# A minibinder against a Bacillaceae DUF1832 domain-containing protein

The binder covers a largely helical surface of this DUF1832 domain-containing protein, where hydrophobic side chains are bordered by polar residues and a C-terminal tail. All structures and binding outcomes here are computed by a model, not measured.

Target sequence: MAIGKAKLSKQGFEILNKIMAEFDLPVANQRPDTLRIAFAKGLVSEKKVDEPIALSEKSDFEFPLSVITKDDYLLYKHLIINKVGRTLEEKDIEKFILFFVEDGLQIMKSEVDQLSGMDNYLLFLVNAHSSK

Starting binder: MISKETRKKVAEGLKKQLNDKKYSDSLIKKAIDLVENSDDIQSIMYLLVFLIGIDSEEVEKALNY

A model of the two together, with the target as the first chain:
């Protein structure tokens, strides 16, 4: 399946760079994997999602949405539809992918601001959901 | 980059979480192997967020399709 590209908001790109610096991630080619983590964070959030509201200021950073979905587009489409709770067209799926990336970056920023170091973040990730 | 102590703690916590979510033994084994042995820390983070946070029935269904 062919999936388009998206531009990250200015705020999203600033957060992405901050997160990568906090994790001491060495190079720009690790940006796609950080975006995938952000997408997962947005997707698993308990936040109610109705519309894929786009942030108005775009950065120059563009990425192919396929770095998020890889070979599993149908899996992520299903998960997005299930979270949103209504049928969605393919163009809407792409908008939601970007929305969840952006929302996930915001979530990760707040978590990283409260924690120090990669070891503590991994321990947070595995334990943060244990009460559920 | 990640200490062996942290890897052990994360792997133990992940195993418990995935068992509680009733993921298959085959998936749990693969996930634990990644945490214990991979240098790809971002893949470990993705796995922790995704497998713990998403409905296991939907994930297992898609992975076994």
């Amino acid at each position: 399946m062919a999936i388009g590209k998206a531009k990250l908001s200015k705020q999203g790109f600033e957060i992405l760079n901050k997160i990568m610096a906090e994790f001491d991630l060495p190079v720009a080619n690790q940006r796609p994997d950080t975006l995938r983590i952000a997408f997962a964070k947005g997707l698993v959030s308990e936040k109610k999602v109705d519309e894929p509201i786009a942030l108005s200021e775009k950065s120059d950073f563009e990425f192919p949405l396929s770095v998020i979905t890889k070979d599993d587009y149908l899996l992520y489409k299903h998960l997005i539809i299930n979270k949103v709770g209504r049928t969605l067209e393919e163009k809407d799926i792409e908008k939601f992918i970007l929305f969840f990336v952006e929302d996930g970056l915001q979530i990760m920023k707040s978590e990283v601001d409260q924690l120090s170091g990669m070891d503590n973040y991994l321990l947070f990730l595995v334990n943060a959901h244990s009460s559920k | 980059m990640i200490s062996k102590e942290t890897r052990k703690k994360v792997a133990e916590g992940l195993k418990k979480q995935l068992n509680d979510k009733k993921y298959s033994d085959s998936l749990i084994k693969k996930a634990i192997d990644l945490v214990e042995n991979s240098d790809d820390i971002q893949s470990i983070m993705y796995l922790l967020v995704f497998l713990i946070g998403i409905d296991s029935e939907e994930v297992e269904k898609a992975l076994n399709y």

The binder's helix 3 forms the center of the interface, flanked by helices 1 and 4. Each trial modifies the current lead, initially the starting binder, and replacements carry forward only where stated.

## Helix 3 and its flanks

Benchmarked against the current lead, Q42P ranks about equally for predicted binding. In helix 3, binder Gln42 lies against target Leu25, Gln30, Asp33 and Ile37, hydrogen bonding to Thr34 and the Gln30 backbone. Proline touches only Asp33, suggesting those bonds add little.

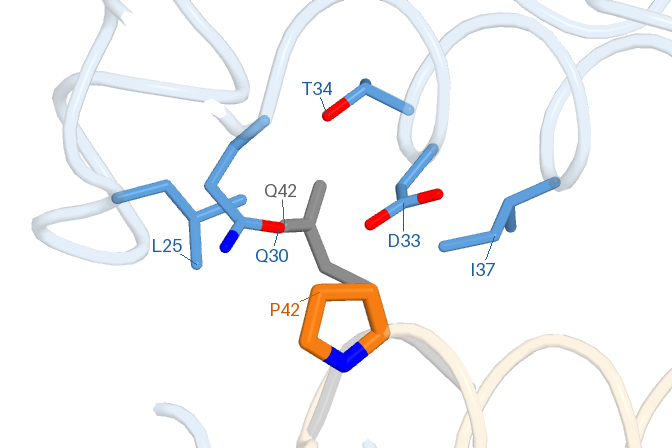
Q42P (old side chain gray, new orange) beside target Gln30, Asp33 and Thr34 (blue). Each close-up shows one of several predicted models, with close polar atoms joined by dashes; the description keeps to bonds found in a majority of the models.

Together, L14I, L48F, F50Y and G53Q are predicted to leave the binder far less able to bind. Binder Leu48 originally meets target Leu122, Leu125 and Val126, and binder Phe50 meets target Tyr76 and Leu79; the other replaced residues are peripheral. Added bulk may crowd the interface, but the variant cannot be placed reliably.

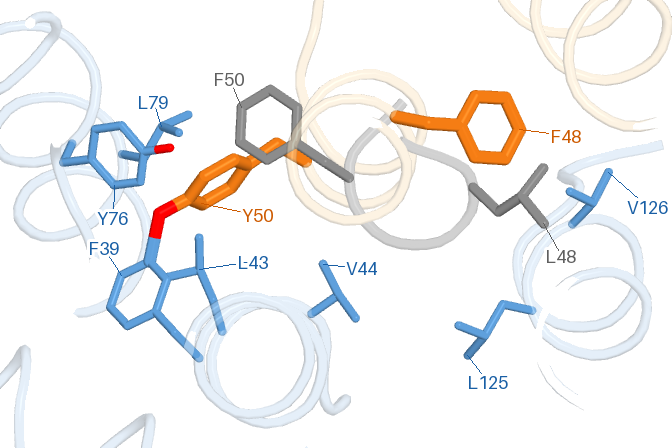
F50Y and L48F near target Tyr76, Leu79, Leu125 and Val126.

Variant V49N/A62D behaves in the model as a severely compromised binder. Binder Val49 nestles among target Ala40, Lys41, Val44 and Leu125, whereas asparagine only hydrogen bonds to Lys41. In helix 4, position 62 shifts from target Leu75 to His78. Lost hydrophobic packing is a plausible cause.

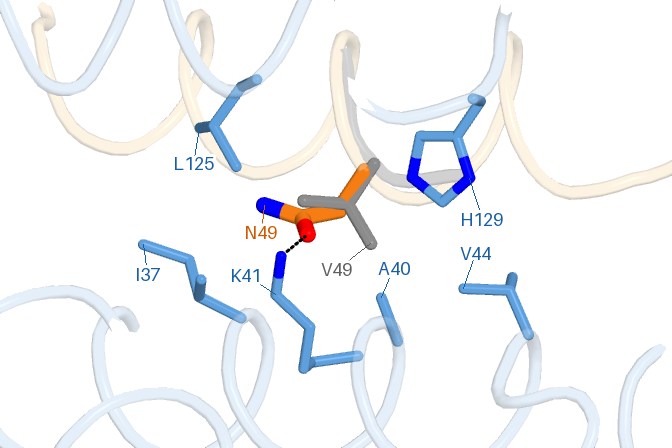
V49N among target Ala40, Lys41, Val44 and Leu125.

Adding T6K, Q17M, I44V and V49L is expected to make binding much weaker. The replacements remove helix 1 side chains that hydrogen bond to target Asp119 and the Val126 backbone, trim marginal binder Ile44 and enlarge central Val49. Without a dependable modelled complex, the cause stays unresolved.

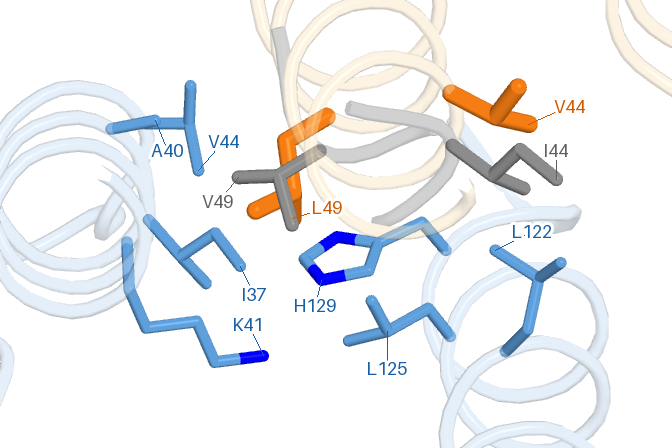
V49L and I44V near target Ala40, Val44, Leu122 and Leu125.

Predicted binding after Q17R, I41F, Q42S and L48F is far worse than the current lead's. Binder Ile41, against target Met118, and binder Leu48 both become aromatic and may no longer fit. The variant's placement is uncertain, however, and no replacement is isolated.

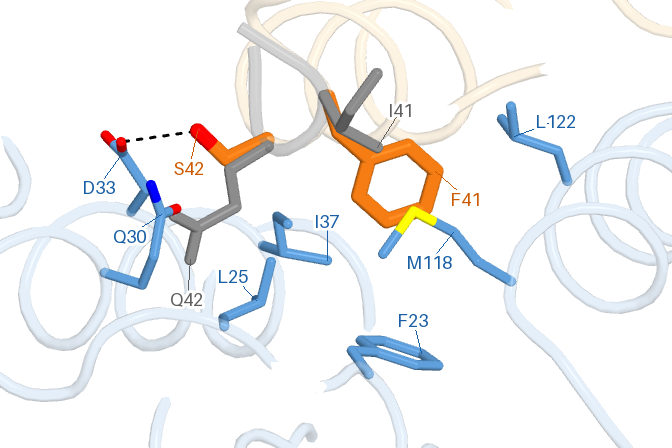
Q42S and I41F near target Gln30, Ile37 and Met118.

Compared with the current lead, Y46E/E58N ranks lower for predicted binding. Binder Tyr46 covers target Arg36, Ile37 and Ala40 and hydrogen bonds to Tyr76; glutamate keeps only Arg36, forming a salt bridge. Binder position 58 loses its hydrogen bond to target Asn82. The new charge pair apparently cannot offset these losses.

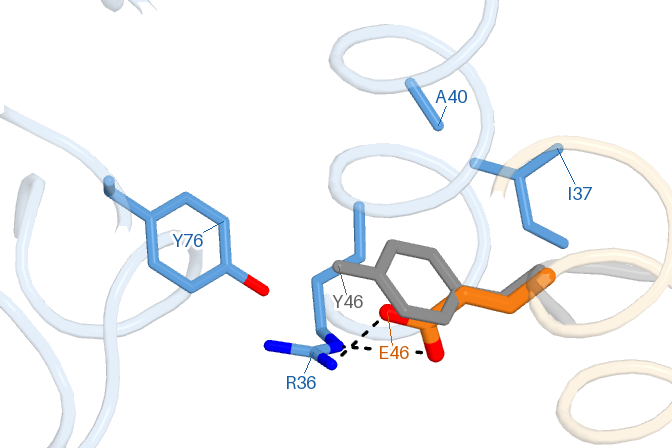
Y46E beside target Arg36, Ile37, Ala40 and Tyr76.

## The target's last helix and tail

T6R is predicted to leave the binder much less able to bind. In helix 1, binder Thr6 rests against target Asp119 and hydrogen bonds to it. Arginine offers a complementary charge but yields no trustworthy pose, suggesting that this site needs a short side chain.

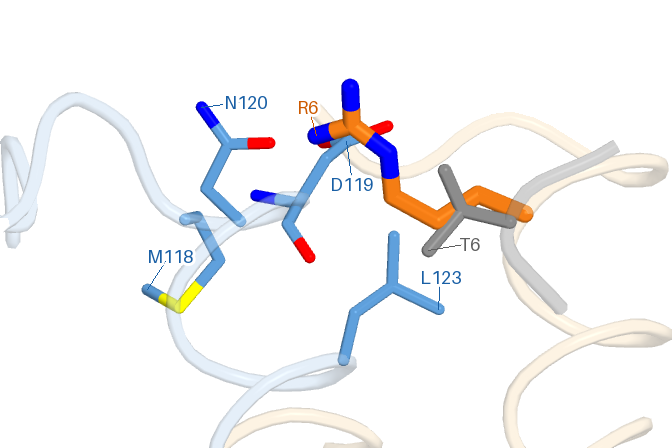
T6R, overlaid on the earlier pose, near target Asp119 and Leu123.

Variant Q17K/K21S is modelled as an improved binder and becomes the current lead. Binder position 17 moves its hydrogen bond from the backbone of target Val126 to that of His129, while loop position 21 has no stable contact before or after. Binder Ile52 gains a backbone hydrogen bond with target Ser131, so a better hold on the tail may contribute.

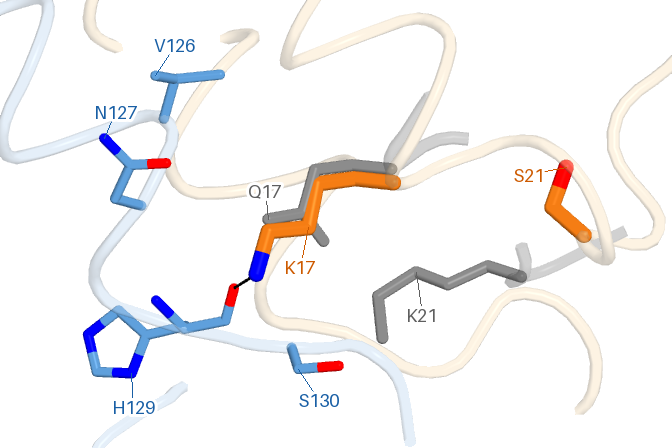
Q17K and K21S near target Val126, His129 and Ser130.

Adding K17Q and I52A should make little difference to predicted binding. Binder Gln17 returns to the target's Val126 backbone. Binder Ala52 gives up packing against target Val126 and His129 but keeps the Ser131 backbone bond. Lysine therefore seems dispensable at position 17 in this setting.

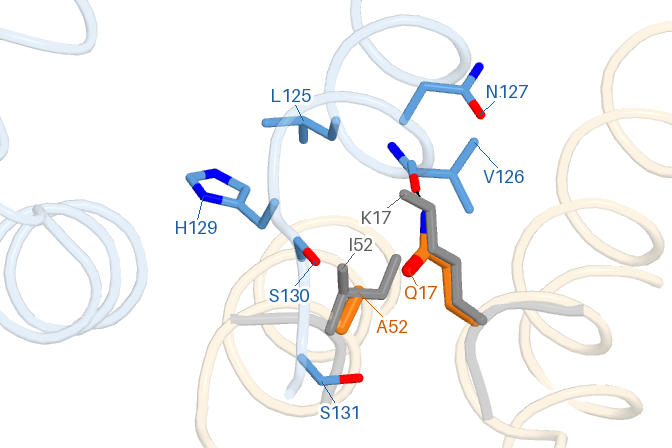
I52A and K17Q near target Val126, His129 and Ser131.

## The Leu25 patch and the interface rim

Computed binding after Q42L is better than the current lead's, and the replacement is kept. Binder Leu42 retains contact with target Leu25, Gln30, Asp33 and Ile37 without glutamine's hydrogen bonds. This patch appears to reward nonpolar packing, which proline supplies only sparsely.

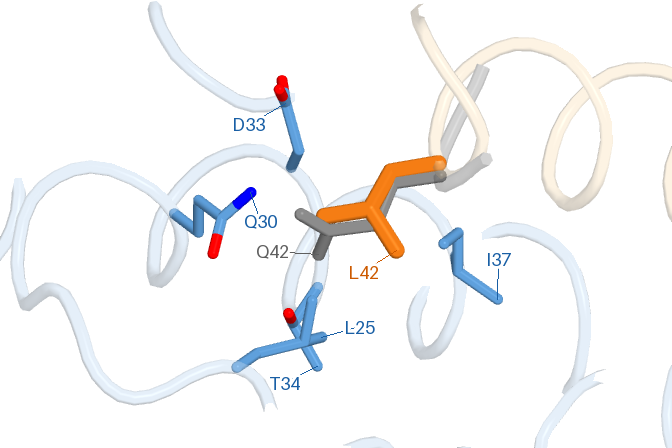
Q42L beside target Leu25, Gln30, Asp33 and Ile37.

Against the current lead, S21L ranks far lower for predicted binding. Unlike serine, binder Leu21 reaches target Ser130, while binder Ala62 loses its packing and hydrogen bond with target His78. The new loop contact may shift the binder unfavorably.

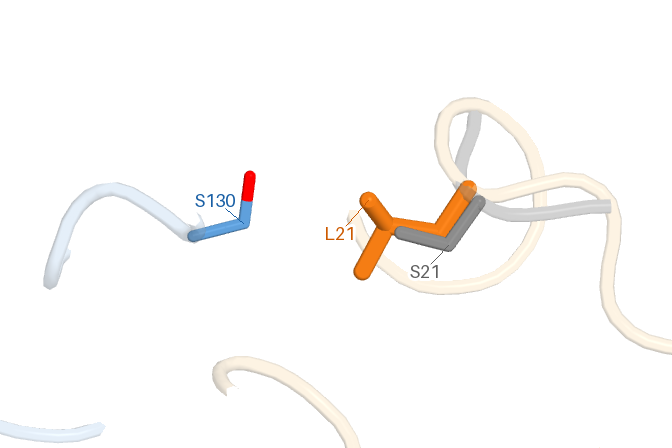
S21L beside target Ser130.

L42Q with K61E is expected to leave the binder less able to bind. Binder Gln42 recovers its hydrogen bonds, and position 61 in helix 4 loses contact with target Asn82. This fits a preference for leucine at 42, though the charge reversal may also matter.

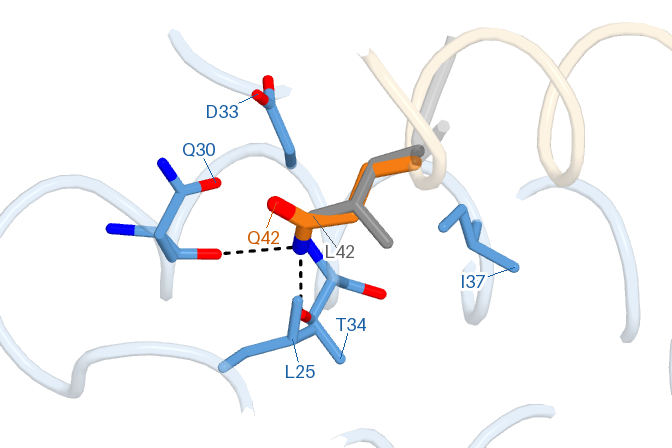
L42Q beside target Leu25, Gln30 and Thr34.

## Helix 4 and the central hydrophobic surface

Variant F50K/G53Y/E58Q/A62L behaves computationally as a compromised binder. Binder position 50 trades packing against target Tyr76 and Leu79 for a salt bridge with Asp72. Binder Tyr53 gains target Val44, Leu125 and His129, while the helix 4 replacements touch target Leu75, His78 and Leu79. Losing the phenylalanine may outweigh these contacts.

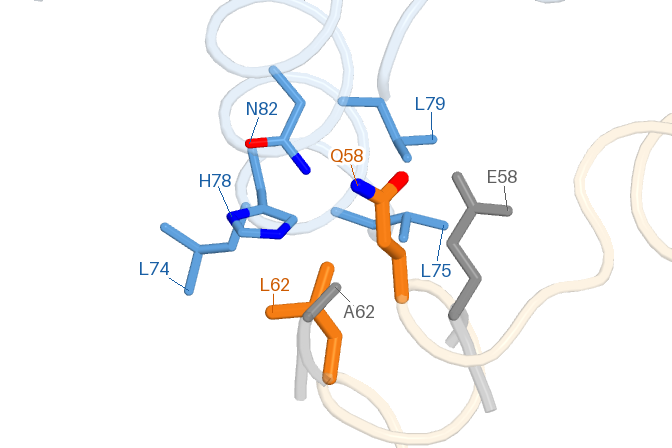
A62L and E58Q near target Leu75, His78 and Leu79, with the old binder overlaid on the new pose.

Adding M45A and Y65F is predicted to weaken binding greatly. In helix 3, binder Met45 reaches target Phe23, Ile37, Met118, Tyr121 and Leu122; alanine reaches only Ile37. The binder's terminal residue also lets go of target His78 and Ile81. Either loss could be responsible.

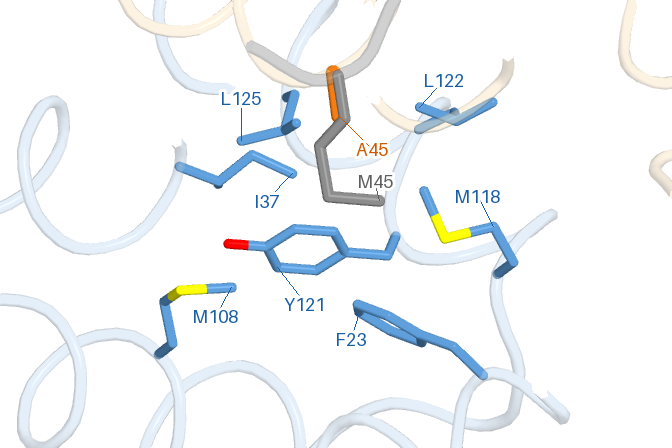
M45A among target Phe23, Ile37, Met118 and Tyr121.

Modelled binding after K9M and L42K is worse than the current lead's. Binder position 9 stays against target Leu123. Binder Lys42 keeps leucine's neighbors and hydrogen bonds to target Gln30, but its charge probably suits this partly hydrophobic patch poorly.

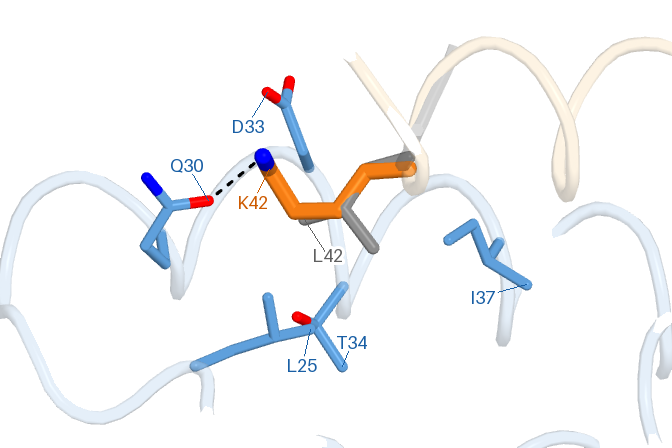
L42K beside target Leu25, Gln30 and Ile37.

Benchmarked against the current lead, M45L/I52A ranks lower for predicted binding. Binder Leu45 falls short of target Phe23, and binder Ala52 loses target Val126. Since I52A is tolerated alongside K17Q, the branched leucine may be at fault, although the backgrounds differ.

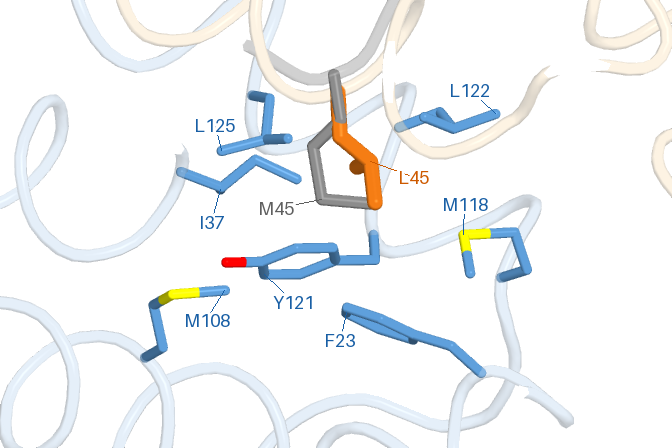
M45L among target Phe23, Ile37, Met118 and Tyr121.

G13I, M45A, I52L and E58I together are predicted to leave the binder better able to bind, and all carry forward. In helix 1, binder Ile13 settles against target Val126, which glycine only grazes. Binder Leu52 adds target His129 and a Ser131 backbone bond, binder Ile58 meets target Asn82, and binder Lys17 bonds to the backbone of target Val126, Asn127 and His129. These gains may compensate for binder Ala45 again touching only target Ile37.

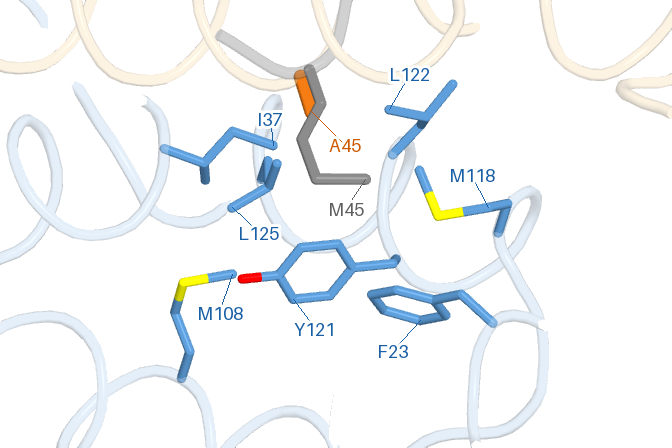
M45A near target Phe23, Ile37 and Leu122.

Variant I13V/I44N/L51M/A62S is modelled as a poorer binder. Binder Val13 still meets target Val126, and binder positions 51 and 62 have little contact either way. Binder Asn44 loses isoleucine's packing against target Leu122, the likeliest explanation, though it is not tested alone.

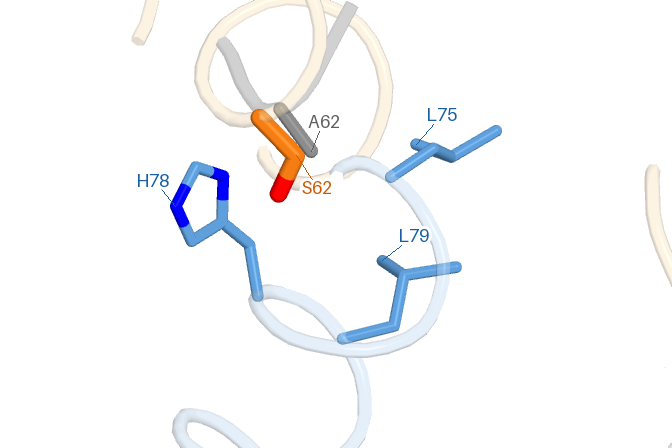
A62S near target Leu75, His78 and Leu79.

## The whole interface

The best design carries G13I, Q17K, K21S, Q42L, M45A, I52L and E58I. Its predicted binding is far better than the starting binder's, and its interface is modelled with confidence.

Final binder: MISKETRKKVAEILKKKLNDSKYSDSLIKKAIDLVENSDDILSIAYLLVFLLGIDSEIVEKALNY

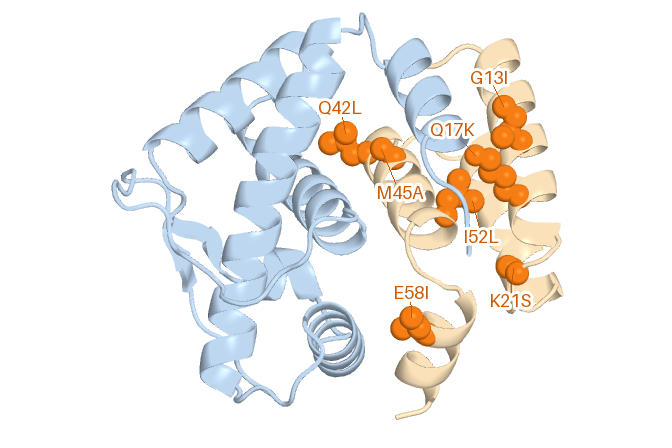
The final complex, with the target pale blue, the binder pale orange and changed side chains as orange spheres.

The predictions favor a hydrophobic face on binder helix 3: Leu42 for the target's Leu25 patch, aliphatic side chains at 41, 44, 48 and 49 for the surface formed by target Met118, Leu122, Leu125 and Val44, and aromatics at 46 and 50 beside target Tyr76. Around this core, they favor a short hydrogen-bonding residue at binder position 6 for target Asp119, a donor at 17 for the target backbone, and serine over leucine at 21. Aliphatic residues at 13, 52 and 58 are supported only as a group, and alanine at 45 only in their company.

The predictions disfavor long basic side chains at binder position 6 and, judging from combined replacements, added bulk at 48 or 49 and trading hydrophobic packing for a salt bridge or hydrogen bond.